Biochemist: What surface does this antibody Fv cover on its target, the ORF6C domain-containing protein from an Anaerolineales bacterium?

Target sequence: MDSIEQRLSPRESVTPDQASQISQAVKTVAIALGKQTQRSEFGAVYGELYRKFGITSYKLMPASRFKESMQFLTEWYRSLTGSDEIPF

Starting Fv: VH: EVQLLESGPELVRLGASVKVSCKASGYNFNDGTMYWVKQSHGKSLEWIGYIVVRLDQVSYNQKFKGKATLTVDKSSSTAFMHLNSLTSEDSAVYYCARYGRTYSDGRYKSYWGQGTSVTVSS VL: DIVMTQAAPSVPVTPGESVSISCRSSKSLDPSDPNQSLYWFLQRPGQSPQLLIYRFSNRASGVPDRFSGSGSGTAFTLRISKVEAEDVGVYYCMQKSYFTRTFGGGTKLDVK

The predicted pose of the binder on its target:
Amino acid sequence: MDSIEQRLSPRESVTPDQASQISQAVKTVAIALGKQTQRSEFGAVYGELYRKFGITSYKLMPASRFKESMQFLTEWYRSLTGSDEIPF
Amino acid sequence: EVQLLESGPELVRLGASVKVSCKASGYNFNDGTMYWVKQSHGKSLEWIGYIVVRLDQVSYNQKFKGKATLTVDKSSSTAFMHLNSLTSEDSAVYYCARYGRTYSDGRYKSYWGQGTSVTVSS
Amino acid sequence: DIVMTQAAPSVPVTPGESVSISCRSSKSLDPSDPNQSLYWFLQRPGQSPQLLIYRFSNRASGVPDRFSGSGSGTAFTLRISKVEAEDVGVYYCMQKSYFTRTFGGGTKLDVK
């Protein structure tokens, strides 16, 4: 218990606004993917995000990796649209 | 040549609805995102929302949720914006637009409709 | 929400002179973030807007090199060197941050 507190102290997680933007991006990707697979894909997209960034909740995304996480989701969305233009 | 042709001016009554069309030509309609923009007289531009055509997937400016509905008809390469429950504050010029690189020439540009004037009368 | 402010509603200029149009954002915009961007548009009298600058400093296709965009953080500038008569109109900045887009109030270039 006590040693875990010392290991975790230097890292700062994303702000509530940043967390909201990650969640919106996940939903955007999941809806697009679900249209291809004909099923709900929210769990799959959250799962890939969590595996790539080593987190258990999007609210625990390190602040220093926020932009990288949004880039990951944006590139995924680009792959689903086939468009050079990315709306988010 | 890429063109966006909007429907003509609308004079509508308070509380009614209007549907503005935007016919696209000169590019693959499914490869684009269509943006809608409001310009009130003497005021700046406001984004209403956009629709990713391939996916039929919309996103709205929070201010316009419940006011505007964006749709497409892929077979006619036409985008639509429906405005409900019109008030005098909805009187404006409405543009459809796209920007970015197009399939046909790869250049980064914007293309805009000519604008649709909507006038809400009492 | 991110507010975009163009403090000058109008800027007078004589053809051949250079001019700068300013735009400020209420939150910092990061050019290294591919999901944030700053655009400049021109709306000539009686016309639809047209894109001049995308991603802070890149000129759109067909835009003369006398137009240049600069700035970072919260302060952005469109510079027009050697203004020509065709440059009349209203100039708008617009920010993009992920799902949000906000235009500035516009700056009219008043060519004498």

Structural biologist: It covers a helical face and the C-terminal tail. All structures, and all verdicts on binding, are computed rather than measured. HC and LC mark the binder's heavy and light chains, each numbered sequentially; unmarked residues are the target's.

Biochemist: How does a mutant with HC R101K, LC K96F and LC F99T fare?

Structural biologist: Initially, HC R101 pairs with D84, LC K96 contacts I86 and F88, and LC F99 lies against Q24, A25, T28 and F88. The mutant is inferior to the start by the score. The Fv sits differently, losing the D84 pairing, with both LC positions now near T81. The original side chains probably help set the orientation.

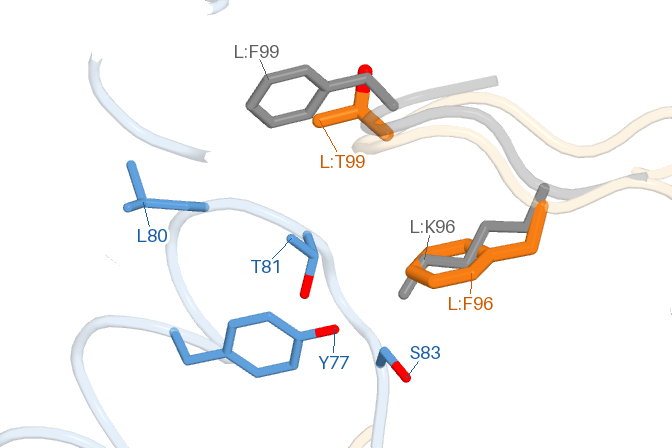
LC F99T and LC K96F near L80, T81 and S83, with old side chains gray (overlaid on the new pose), new ones orange and target residues blue. In every panel, a dashed line is a polar contact in that particular model; the discussion ignores those that don't recur across predictions.

Biochemist: What about HC T33I with LC D33N?

Structural biologist: The threonine grazes P87; the aspartate rests against K67. Superior by the score, this mutant becomes the incumbent, the base for further edits. Isoleucine packs against E85 and P87, asparagine keeps K67, and HC R98 gains a salt bridge to E85. Fuller coverage of the tail may help, though neither edit is isolated.

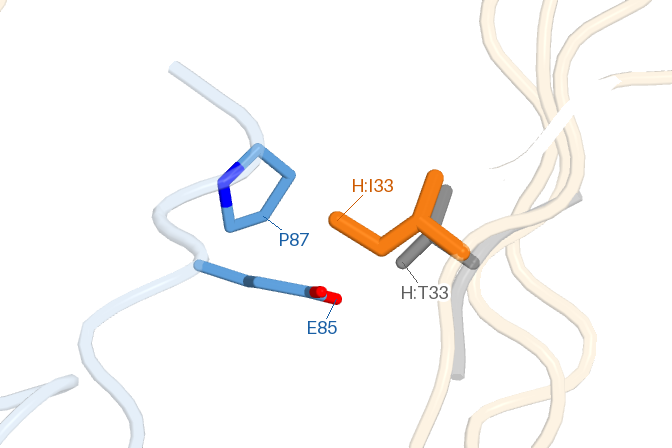
HC T33I beside E85 and P87, with the old binder overlaid on the new pose.

Biochemist: And HC Y50E with LC F99Y?

Structural biologist: HC Y50 packs against P87 and hydrogen-bonds its backbone; LC F99 touches Q21, Q24, A25 and F88. The result is far inferior by the score. The Fv shifts, glutamate scarcely reaches P87, and the new tyrosine loses A25. Other tail bonds disappear too, suggesting a disrupted grip there.

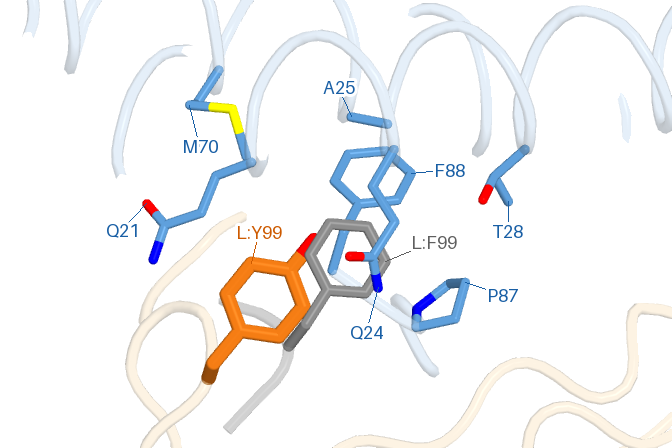
LC F99Y among Q21, Q24, A25 and F88.

Biochemist: What happens with HC R98L and LC P34A?

Structural biologist: The arginine pairs with E85, and the proline leans on Q71. By the score, the mutant is inferior. Leucine makes no lasting contact and alanine only brushes Q71. HC Y35 picks up E85, apparently without making up the losses.

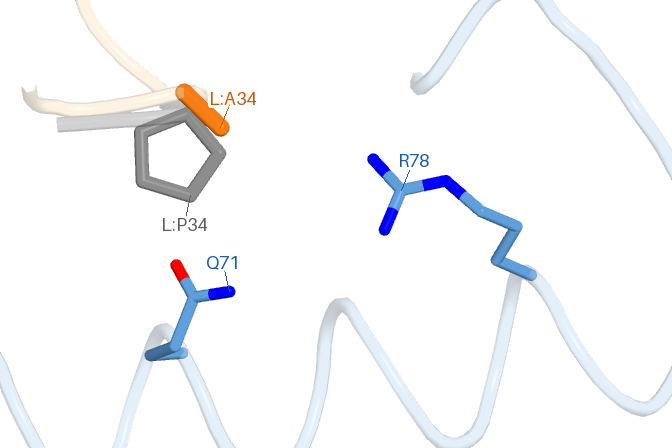
LC P34A near Q71 and R78.

Biochemist: How about HC Q57E, LC N33Y and LC Y98F?

Structural biologist: HC Q57 hydrogen-bonds T28, LC N33 touches K67, and LC Y98 lies against Q21, F66 and M70. This combination is inferior by the score. All three replacements keep those partners, but bonds to G82, E85 and F88 vanish elsewhere, which may be the cost.

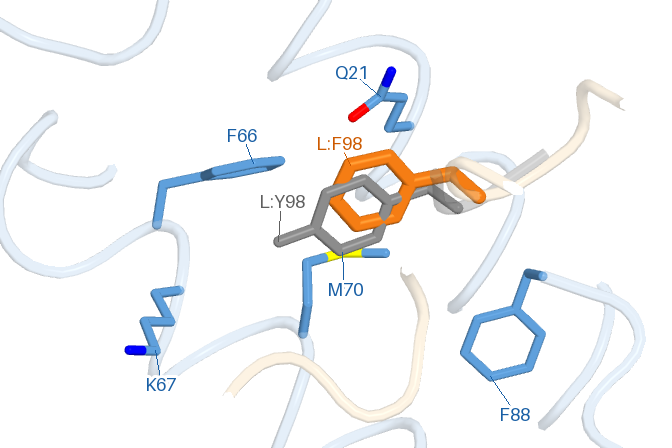
LC Y98F beside Q21, F66 and M70.

Biochemist: And HC Y108W with LC P34E?

Structural biologist: The tyrosine has no stable contact, while the proline touches Q71. The mutant is superior by the score, and both edits carry forward. Tryptophan reaches D84 and E85. Glutamate hydrogen-bonds Q71, packs against T74 and forms a salt bridge with R78. The larger ring and new charge pair plausibly outweigh repulsion from nearby E75 and the loss of HC R98's bridge.

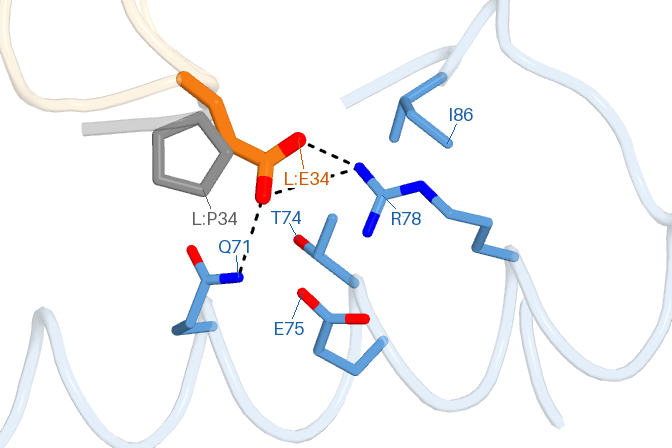
LC P34E among Q71, T74, E75 and R78.

Biochemist: What do HC I33L and HC Y35Q do?

Structural biologist: The isoleucine covers E85 and P87, and the tyrosine hydrogen-bonds E85. The mutant is about level by the score, so the incumbent stays. Leucine keeps both contacts while glutamine loses E85, suggesting that this hydrogen bond is dispensable.

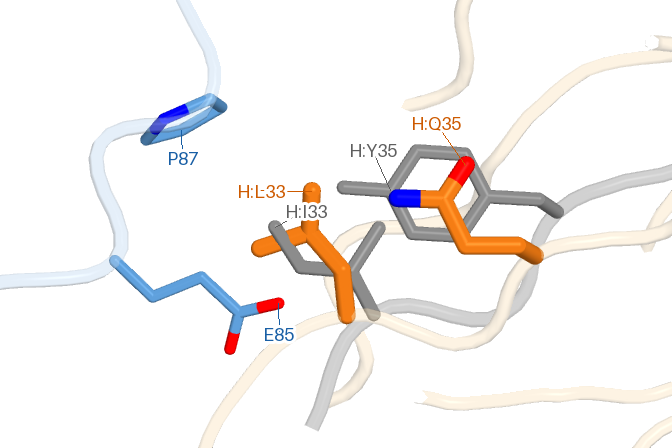
HC I33L and HC Y35Q near E85 and P87.

Biochemist: What of HC Q57F, HC Y99F and LC S97Y?

Structural biologist: HC Q57 rests on T28 and I31, HC Y99 skims E85, and LC S97 has no regular partner. This mutant is superior by the score and becomes the incumbent. HC F57 spans K27, T28 and I31, while neighbouring HC L55 gains T28 and Y77. The other two replacements make only glancing contact. Broader nonpolar packing on the helix is a likely reason, but the credit cannot be divided.

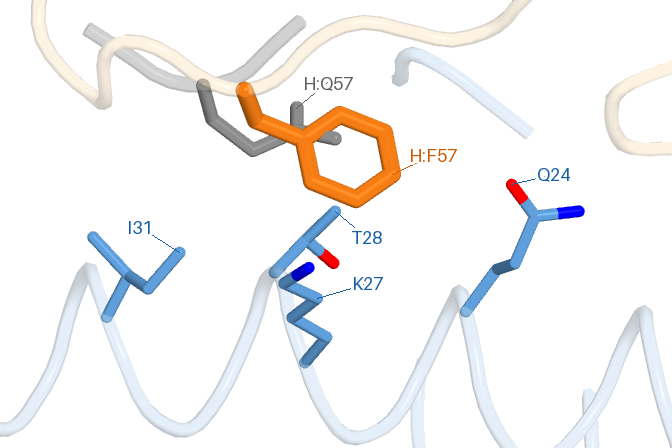
HC Q57F beside K27, T28 and I31.

Biochemist: And HC F57T with LC E34W?

Structural biologist: The phenylalanine covers that helical patch, and the glutamate engages Q71, T74 and R78. By the score, this pair is far inferior. Threonine keeps only I31. Tryptophan touches T74, R78 and D84, but the hydrogen bond and salt bridge are gone. Reduced helix packing and lost charge pairing could both matter.

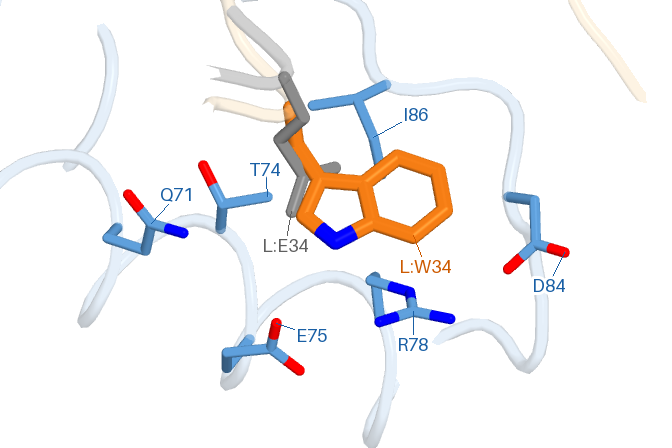
LC E34W near T74, R78 and D84.

Biochemist: How do HC R101E, LC E34S and LC Y98S fare?

Structural biologist: The first two old residues pair with D84 and R78, respectively; the tyrosine covers Q21, F66 and M70. The mutant is greatly inferior by the score. Both salt bridges go, LC S34 holds only Q71, and LC S98 only Q21. An acid probably suits D84 poorly, and serine seems too small for the hydrophobic patch.

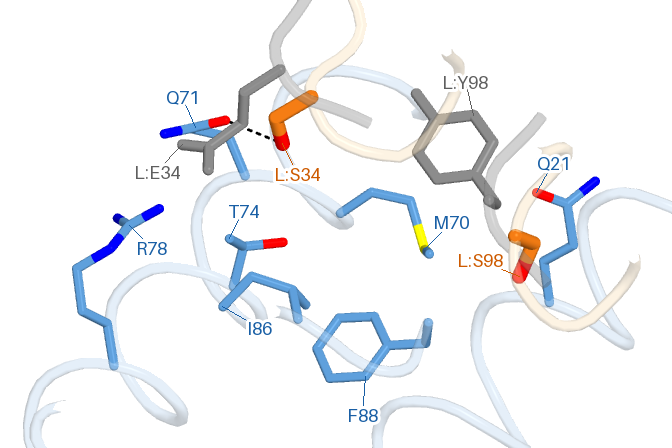
LC Y98S and LC E34S near Q21, M70, Q71 and R78.

Biochemist: What about HC S59L with LC Y98W?

Structural biologist: The serine just reaches Q24, and the tyrosine occupies that same patch. This one is far inferior by the score. Leucine adds little, while tryptophan keeps the patch and hydrogen-bonds Q21, so local contacts don't explain the drop. HC L55 loses T28 and K35, perhaps because added bulk disturbs the fit elsewhere.

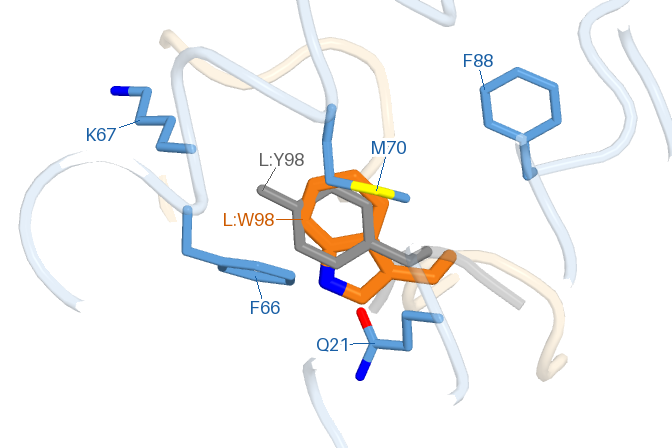
LC Y98W beside Q21, F66 and M70.

Biochemist: And LC N33Q with LC Y97R?

Structural biologist: The asparagine meets K67; the tyrosine lightly brushes D17, Q21 and F66. The score rates the mutant inferior. Glutamine keeps K67, but arginine finds no steady partner. HC R54 and HC L55 also lose contacts with K35, so the cost may be indirect.

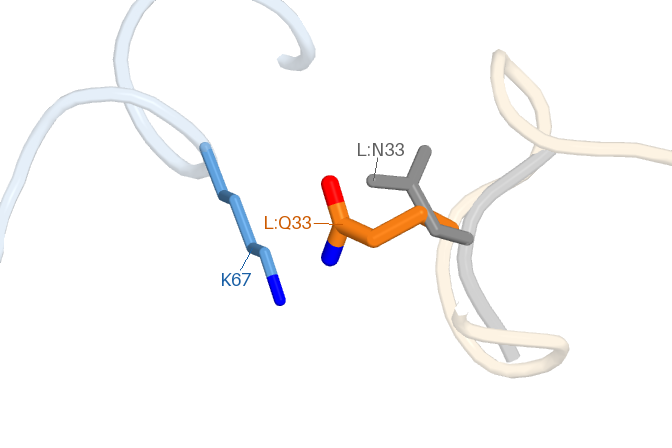
LC N33Q next to K67.

Biochemist: What happens with HC R101K and LC N33D?

Structural biologist: The arginine packs and pairs with D84, and the asparagine touches K67. Mutant and incumbent are roughly equal by the score, so neither edit is kept. Lysine preserves the salt bridge, while aspartate hardly meets K67. Either positive side chain seems adequate here, hinting that the first mutant suffered from its LC edits.

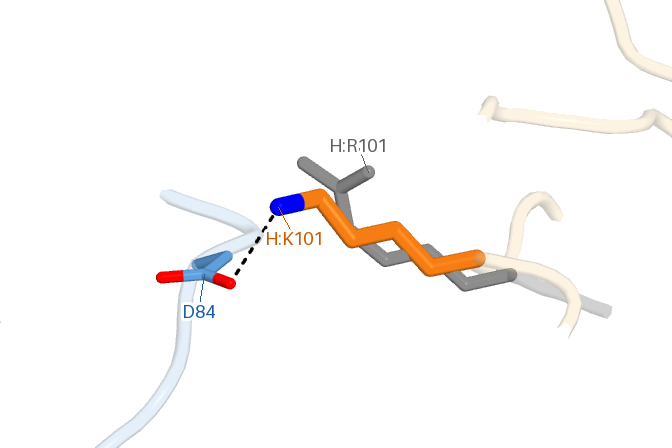
HC R101K next to D84.

Biochemist: How about HC W108H, LC T100Y and LC R101F?

Structural biologist: The tryptophan covers D84 and E85, the threonine hydrogen-bonds Q21, and the arginine bonds to P87's backbone. The trio is inferior by the score. Tyrosine engages D17 and Q21, but histidine and phenylalanine make no lasting contact, and HC R101 loses D84. Reduced contact with the tail is the likely cause.

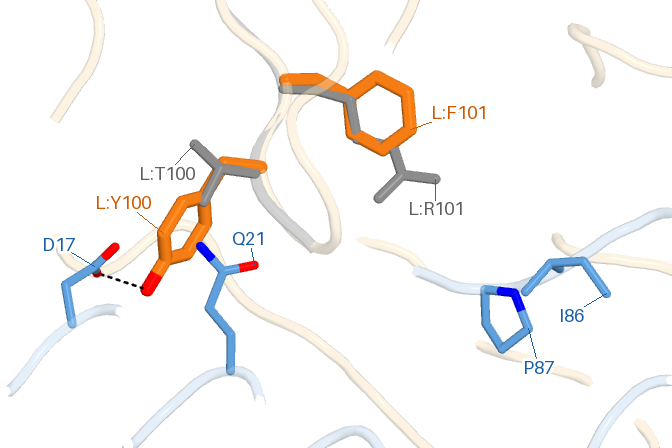
LC T100Y and LC R101F near D17, Q21, I86 and P87.

Biochemist: And HC L55K with LC Y98F?

Structural biologist: The leucine nestles among T28, I31, A32, K35 and Y77; the tyrosine covers Q21, F66 and M70. The mutant is far inferior by the score. No reliable binding arrangement emerges, so its contacts are unknown. Lysine in a largely nonpolar site beside K35 is a plausible culprit, but LC Y98F also appears in another inferior mutant and cannot be cleared.

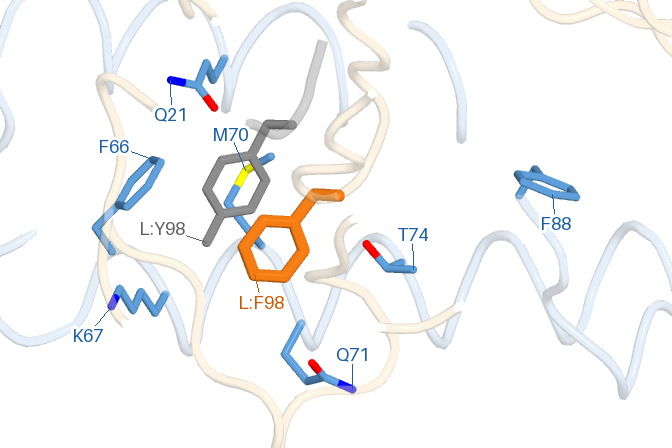
LC Y98F with Q21, F66, M70 and F88.

Biochemist: Which design is best overall?

Structural biologist: The incumbent carrying HC T33I, HC Q57F, HC Y99F, HC Y108W, LC D33N, LC P34E and LC S97Y. It is far superior to the start by the score, with a confidently predicted interface.

Its sequence: VH: EVQLLESGPELVRLGASVKVSCKASGYNFNDGIMYWVKQSHGKSLEWIGYIVVRLDFVSYNQKFKGKATLTVDKSSSTAFMHLNSLTSEDSAVYYCARFGRTYSDGRWKSYWGQGTSVTVSS VL: DIVMTQAAPSVPVTPGESVSISCRSSKSLDPSNENQSLYWFLQRPGQSPQLLIYRFSNRASGVPDRFSGSGSGTAFTLRISKVEAEDVGVYYCMQKYYFTRTFGGGTKLDVK

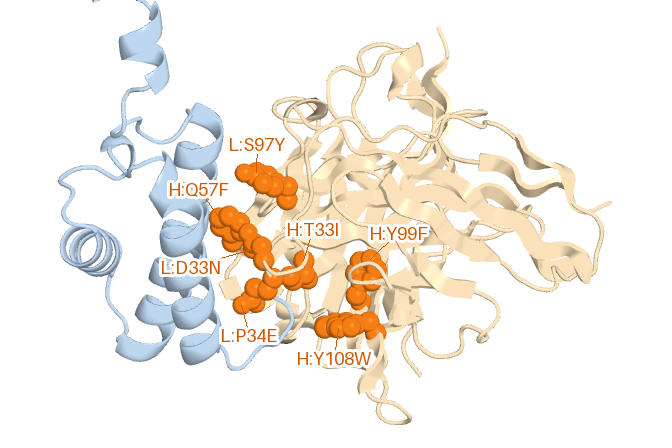
The final complex, with the target pale blue, the binder pale orange and side chains differing from the start as orange spheres.

Biochemist: So what does this target want from a binder?

Structural biologist: On the helices, the predictions favor nonpolar and aromatic packing: HC L55 and HC F57 around T28 and I31, LC Y98 on F66 and M70, and LC F99 between A25 and F88. Acids at LC 30 and LC 34 complement K67 and R78.

Along the tail, they favor isoleucine or leucine at HC 33, the rings of HC Y50 and HC W108, a positive charge at HC 101 facing D84, and backbone hydrogen bonds from LC K96 and LC R101.

Because the edits come in groups, the warnings are tentative. The predictions argue against shrinking those aromatics, putting charge at HC 50 or HC 55, breaking the D84 and R78 pairings, and assuming that one ring can replace another at LC 98 or LC 99.